# Nanobody mutations at the surface of a sugar diacid regulator

The target is a sugar diacid regulator from Pseudomonadota, possibly a single domain of it: MRINESSRLRVRIALGNYFIGPGSLVRSYRTARTTMAVGKQRMPGSWAYYYQDLMLPVLLGSLRSGWQADELARPLERLKAMDGNGLLLRTLNAWFLNNVQPTATAKALYIHRNTLEYRLNRISELTGLNLANFDARLLLYVGLQLDED

The starting nanobody, numbered sequentially like the target, is: EVQLVESGGGLVRAGGSLRLSCAASLRTVFPLGVHMGWFRQDPGKEREFVAAINWVSGRTSYPDSVKGRFTISKDNARNAVYLQMNNLKPEDTAVYYCAVGMYKMSDPGLYIYWGQGTQVTVSS

Co-folded model of the target and the binder:
């Protein structure tokens, strides 16, 4: 991995992920390209970018189009349609920002814990996702990140 | 819990520059998708979006009213953001607030933690 340290040539390296099976070389190349792009944007002074260090932003970037993005957006679309004043979206943002911890979230919103529970149950109803379940939290979080526009 | 402290406000003549700073009072590892932003407010008006930066990607956003004159930047090691304001106009006079949120950068309703504000006054 170490490239020359005194050089007439500047070199930047990005390592993708390892894949097995049909199409693995294409996926490894695409992962390395995306890791380079994310790494150059995030840490422009670095000469090496590793997928393992940038995994989450790289994976989220690759999901911004196609059927995967559409499916991840669907629960959030229903929530937004029924959240006319943005109260539930604000609650959802505060909840994730506070690592899904109810006490810290209620404090950040200046509401009682019972009000927070009501709103989180409402979000569960509107999204169709059981927010007590980690996978459901993850799906909603990823959908929210992909819908930044 | 995050506490934000703004600094760098003051009085400046039109055409001048100021640099605002905002630091989190506690060391915080922000999750993916967090952004920090600057908003400003005249008395009796809604808060107006000024600038925001995504904490991880470094992607920025500005309204047309400040684009080209204001630059937001970040220092992840200090949990801080900065707003460089050049070619200031009397219309830029306001209380400037730093904020932390997720999702849409320009919507103040989606920012959860806010600083106390710092006054910027631009005299003609």
């Amino acid at each position: 991995m170490r490239i020359n340290e005194s050089s007439r040539l500047r070199v930047r390296i990005a390592l993708g992920n390892y894949f097995i099976g049909p199409g693995s070389l294409v996926r490894s190349y695409r992962t390395a390209r995306t890791t380079m792009a994310v790494g150059k944007q995030r840490m422009p002074g670095s000469w090496a970018y590793y997928y393992q260090d940038l995994m989450l932003p790289v994976l989220l970037g690759s999901l911004r189009s196609g059927w995967q993005a559409d499916e991840l957006a669907r629960p959030l679309e229903r929530l937004k349609a029924m959240d006319g004043n943005g109260l539930l979206l604000r609650t959802l943002n505060a909840w994730f920002l506070n690592n899904v911890q109810p006490t810290a979230t209620a404090k950040a919103l200046y509401i009682h814990r019972n009000t927070l529970e009501y709103r989180l149950n409402r979000i569960s109803e509107l999204t169709g996702l059981n927010l007590a379940n980690f996978d459901a939290r993850l799906l909603l979080y990823v959908g929210l990140q992909l819908d930044e526009d | 819990e995050v506490q934000l402290v703004e600094s760098g406000g003051g009085l400046v003549r039109a055409g001048g520059s100021l640099r605002l700073s905002c630091a989190a009072s506690l060391r915080t590892v922000f999750p993916l998708g967090v952004h920090m932003g600057w908003f400003r407010q005249d008395p009796g008006k809604e808060r107006e979006f000024v600038a925001a930066i995504n904490w991880v990607s470094g992607r920025t956003s500005y309204p047309d009213s400040v684009k080209g004159r204001f630059t937001i930047s970040k220092d992840n090691a200090r949990n801080a953001v900065y707003l460089q304001m050049n070619n200031l106009k009397p219309e830029d006079t306001a209380v400037y607030y730093c904020a932390v949120g997720m999702y849409k950068m320009s919507d103040p309703g989606l920012y959860i933690y806010w600083g106390q504000g710092t006054q910027v006054t631009v005299s003609s």

None of these binders has been made or tested, so all structures and binding effects are computed predictions.

## CDR3 and the helical face around target R90 and L97

The first candidate, Y113->D in CDR3, ranks far worse than the starting design. The binder's tyrosine lies against target L97, N98 and A108 and hydrogen-bonds to N98, whereas the aspartate variant has no reliable pose. A short, charged side chain probably cannot cover this largely nonpolar patch.

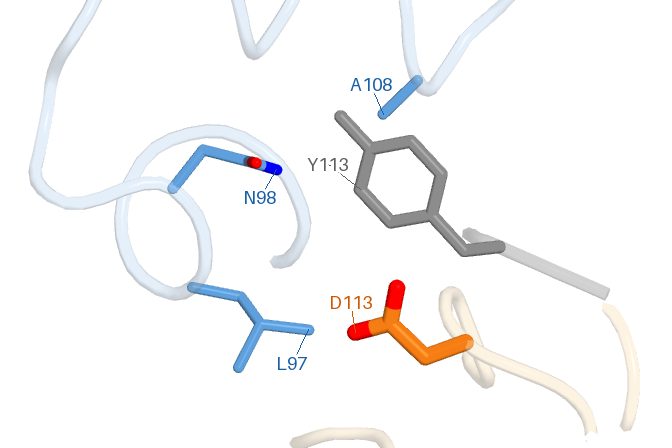
Y113->D beside target L97, N98 and A108, with the old side chain in gray, the new one in orange and target residues in blue. Only one of the repeated predictions is pictured each time, with dashes for its possible hydrogen bonds; a bond that most other predictions lack is treated as absent in the text.

N54->T/Y111->F is disfavored by the calculation. In the parent sequence, N54 in CDR2 only grazes target E148, and Y111 bonds to target R90 through its backbone, which phenylalanine could also do. These contacts do not explain why the model cannot place the variant confidently, and neither mutation can be singled out.

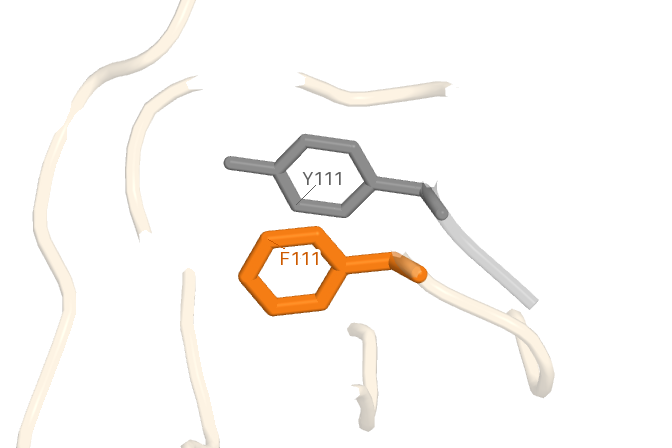
Y111->F, with no target residue near enough to be drawn.

L110->F makes the nanobody more likely to bind, by the model. Leucine rests on target L89 alone, while phenylalanine also reaches R90 and N93. Nearby, binder Y103 gains packing on target N93, and binder I112 on target A108. The broader nonpolar contact seems to outweigh the loss of hydrogen bonds from binder M102, Y103 and G109 to target N93, K80 and R90, respectively. This candidate becomes the parent sequence.

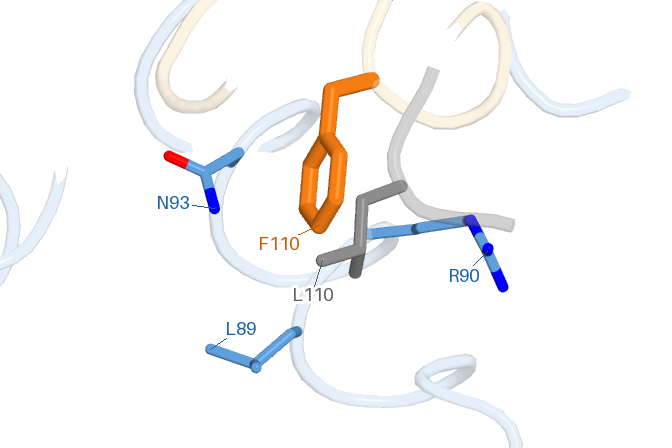
L110->F with target L89, R90 and N93.

## The loops facing target L56, D147 and R42

L32->Q/K104->H is predicted to be strongly deleterious, and no dependable complex emerges. L32 in CDR1 packs against target L56 and makes a backbone hydrogen bond to Y141, while K104 in CDR3 merely brushes target D147 and E148. Putting a polar amide on a nonpolar contact is a plausible cost, but so is losing a positive charge near acidic residues.

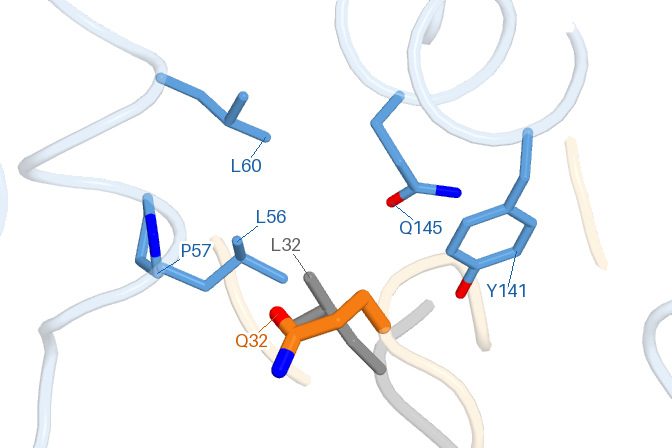
L32->Q with target L56, P57, L60, Y141 and Q145.

The CDR3 mutation Y103->H ranks far worse. Tyrosine lies against target N93, L144, D147 and E148 and hydrogen-bonds to D147. Histidine loses E148 but keeps the rest, adding L89 and a bond to the D147 backbone. The contacts alone do not account for so large a drop, though the smaller, more polar ring may fill the site less well.

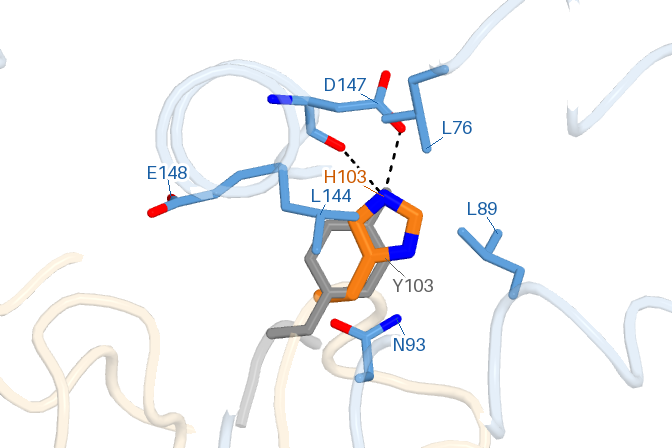
Y103->H among target L76, L89, N93, L144, D147 and E148.

S57->G in CDR2 is predicted to be neutral. Serine skims target R42, M43 and P57, and glycine is just as loosely associated with R42, M43 and L54. Binder P31 picks up packing on target L97, with no evident gain. The serine side chain appears to contribute little, and the parent sequence stays unchanged.

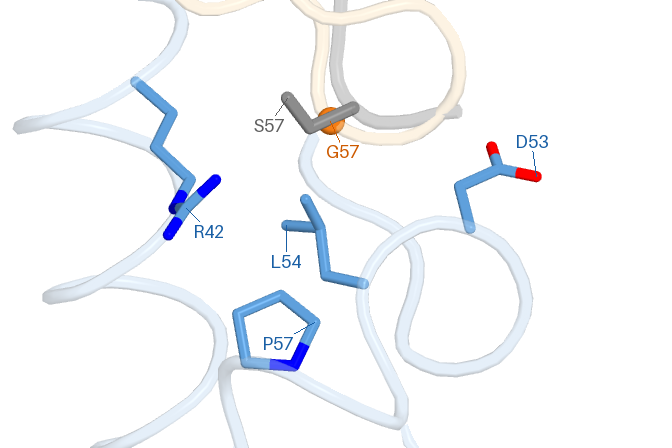
S57->G near target R42, D53, L54 and P57.

## CDR3 around target N93

With F110->H, the nanobody is less likely to bind, by the model. Histidine stays on target L89 and hydrogen-bonds to N93, but gives up phenylalanine's packing on R90 and N93. Binder G109 and Y111 regain backbone bonds to target R90, and binder I112 trades contact with target A108 for R90. Taken with the leucine result, this suggests that a broad nonpolar ring suits position 110 better than added hydrogen bonds.

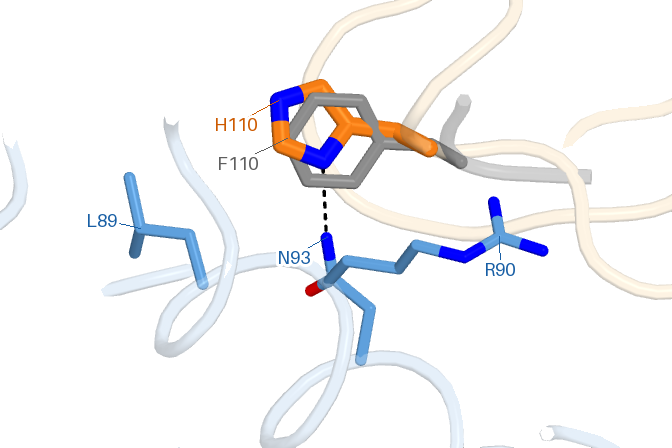
F110->H with target L89, R90 and N93.

The calculation strongly disfavors Y113->P and finds no convincing pose for it. Proline has neither the reach to span target L97, N98 and A108 nor a hydroxyl to offer N98, and it constrains the backbone. Like aspartate, it removes the aromatic ring, which may be the shared cause.

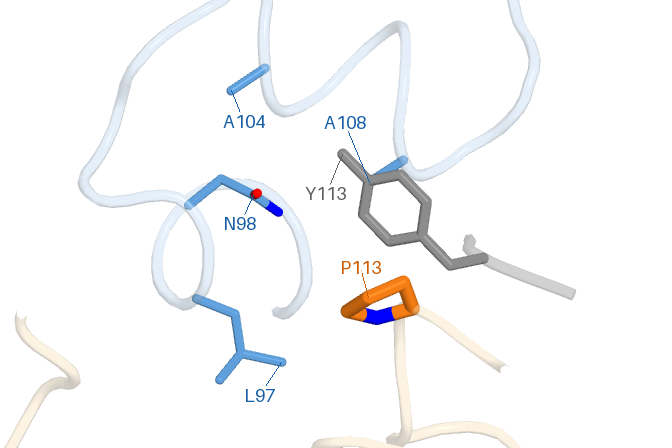
Y113->P beside target L97, N98, A104 and A108.

G101->T ranks worse. Glycine hardly meets target L97, whereas threonine hydrogen-bonds to N93. Backbone bonds from binder M102 to target N93 and from binder G109 to target R90 return, and binder P31 packs on target L97. However, binder Y103 loses its packing on target E148, and binder I112 on target A108. A branched side chain may nudge the loop out of its preferred fit.

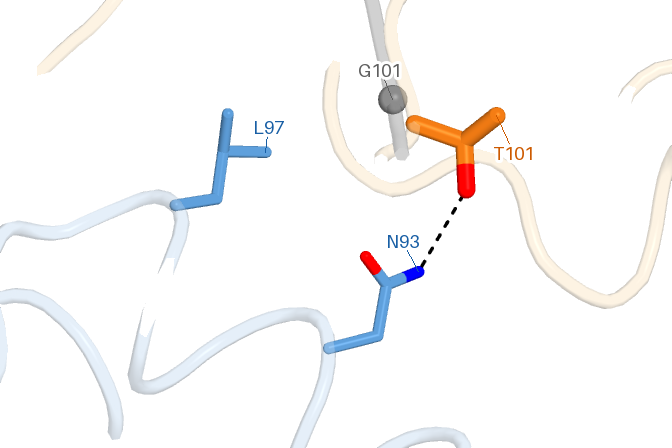
G101->T with target N93 and L97.

## CDR2 and CDR3 around target E148

N54->K/S57->G is predicted to be beneficial. Binder N54 has no stable target contact, but lysine is long enough to form a salt bridge with target E148. Position 57 stays peripheral, its glycine only glancing off target L54. Because S57->G alone is neutral on the same parent sequence, the lysine's charge pairing is the likely source of the gain. Both mutations are carried forward.

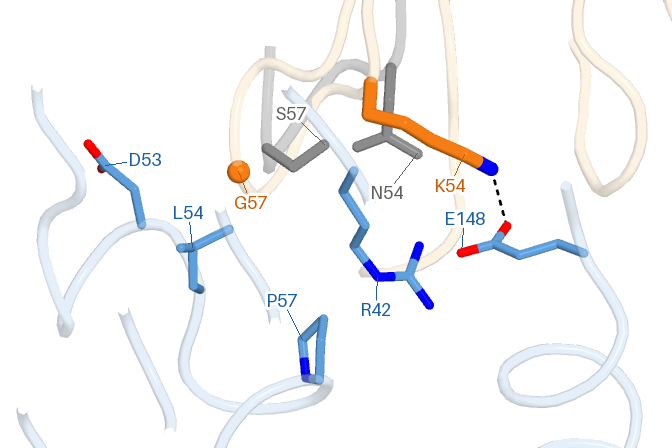
N54->K/S57->G with target R42, D53, L54, P57 and E148.

M102->F/Y103->Q ranks far worse than this new parent sequence and cannot be placed with confidence. Binder M102 nestles against target F96, L97 and Y141, while Y103 spans target L89, N93, L144, D147 and E148. A rigid phenylalanine may not fit where flexible methionine does, and glutamine lacks tyrosine's flat surface. Either change, or both, could be responsible.

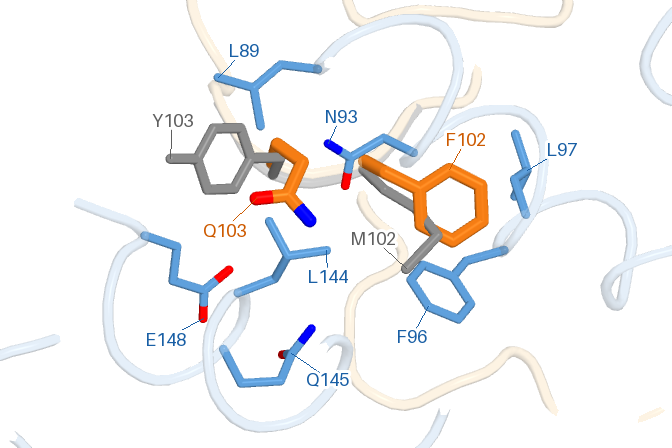
M102->F/Y103->Q laid onto the parent's pose, with target L89, N93, F96, L97, L144, Q145 and E148.

The pair G57->S/Y113->F is disfavored by the calculation. The restored serine touches and hydrogen-bonds to target R42, and binder V34 gains contact with target L97. Phenylalanine at 113 keeps target L97 but loses the bond to N98 and the packing on N98 and A108. Since exchanging serine and glycine at 57 mattered little earlier, the missing tyrosine hydroxyl is the likelier cause, although it is not tested alone.

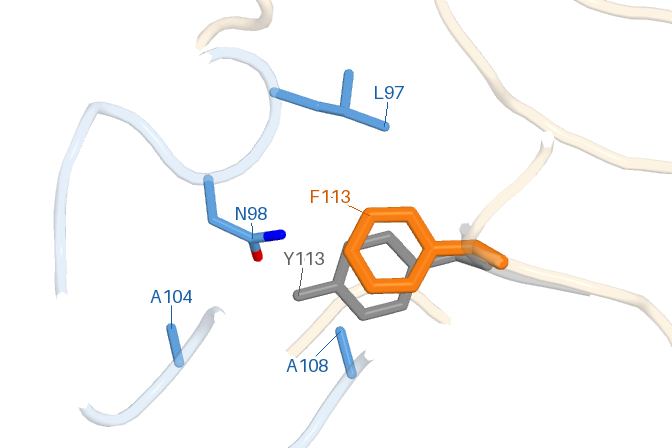
Y113->F beside target L97, N98, A104 and A108.

## CDR3 along the target surface from D147 to G86

Y103->T leaves the nanobody far less likely to bind, by the model, with no trustworthy pose. Threonine retains a hydroxyl but holds it close to the backbone. It probably cannot both cover target L89 and L144 and bond to D147, as tyrosine does.

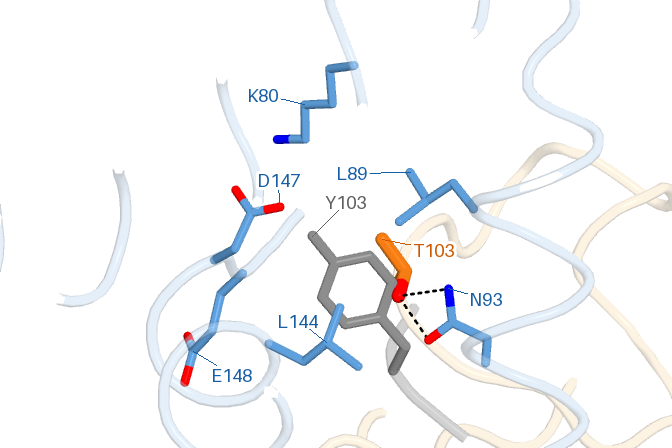
Y103->T among target K80, L89, N93, L144, D147 and E148.

Y103->S is predicted to be strongly deleterious, and its placement is also uncertain. Serine offers still less surface to the target's leucines. The histidine, threonine and serine variants together suggest that this site needs tyrosine's size and shape as well as a hydrogen-bonding group.

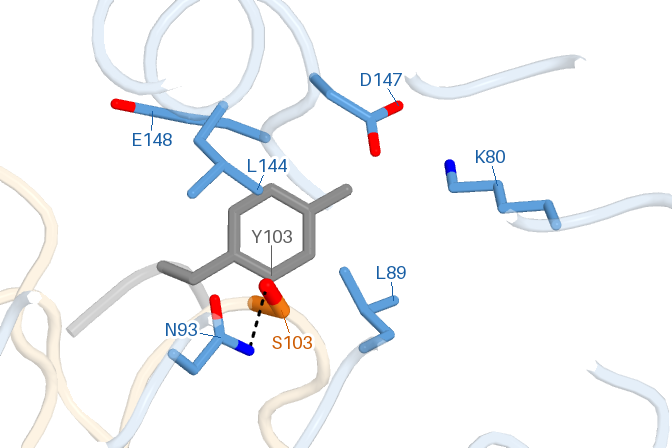
Y103->S among target K80, L89, N93, L144, D147 and E148.

G109->L ranks better and is kept. Glycine makes only fleeting contact with target R90, whereas leucine packs against G86 and R90 and bonds to R90 through its backbone. Binder Y111 and I112 also re-engage target R90, and binder E1 packs on target K107, although binder F110 loses contact with target N93. Leucine probably fills the space beside the target's glycine and covers the nonpolar stem of the arginine.

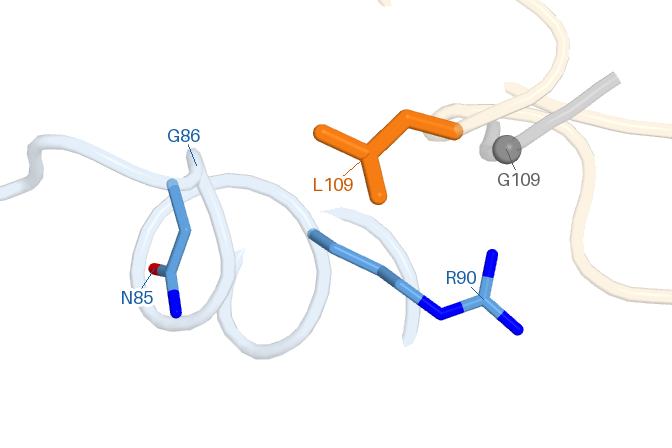
G109->L with target N85, G86 and R90.

## The interface as a whole

The best design combines N54->K, S57->G, G109->L and L110->F. It ranks far better than the starting nanobody, and its interface is predicted with confidence.

Its sequence is: EVQLVESGGGLVRAGGSLRLSCAASLRTVFPLGVHMGWFRQDPGKEREFVAAIKWVGGRTSYPDSVKGRFTISKDNARNAVYLQMNNLKPEDTAVYYCAVGMYKMSDPLFYIYWGQGTQVTVSS

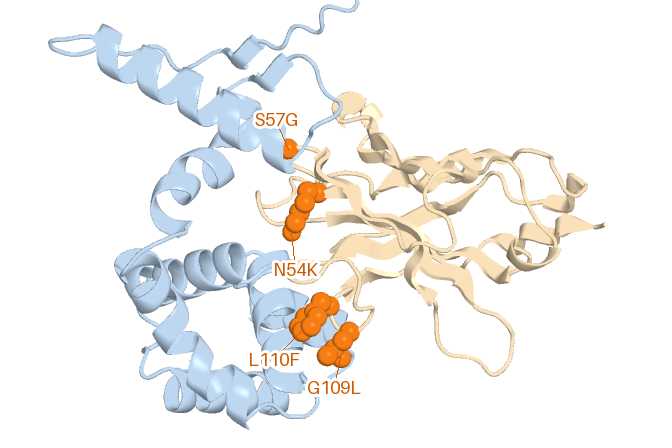
The whole final complex, with the target in pale blue, the binder in pale orange and side chains that differ from the start as orange spheres.

The predictions favor a binder whose CDR3 spreads large side chains across the target's helices. Tyrosine is preferred at 103, covering target L89 and L144 while bonding to D147, and at 113, covering target L97 and A108 while bonding to N98. Leucine at 109 and phenylalanine at 110 supply nonpolar bulk around target G86, L89 and R90. Binder V100, M102 and I112 surround target L97, and L32 meets target L56, though none of these is varied alone.

Around that core, the model favors complementary charge: lysine at 54 joins binder R59 in pairing with target E148, while binder E1 pairs with target K107. Position 57 tolerates serine or glycine, and 101 does better as glycine than as threonine. The calculations argue against shrinking either key tyrosine, and against giving up packing for extra hydrogen bonds at 101 or 110.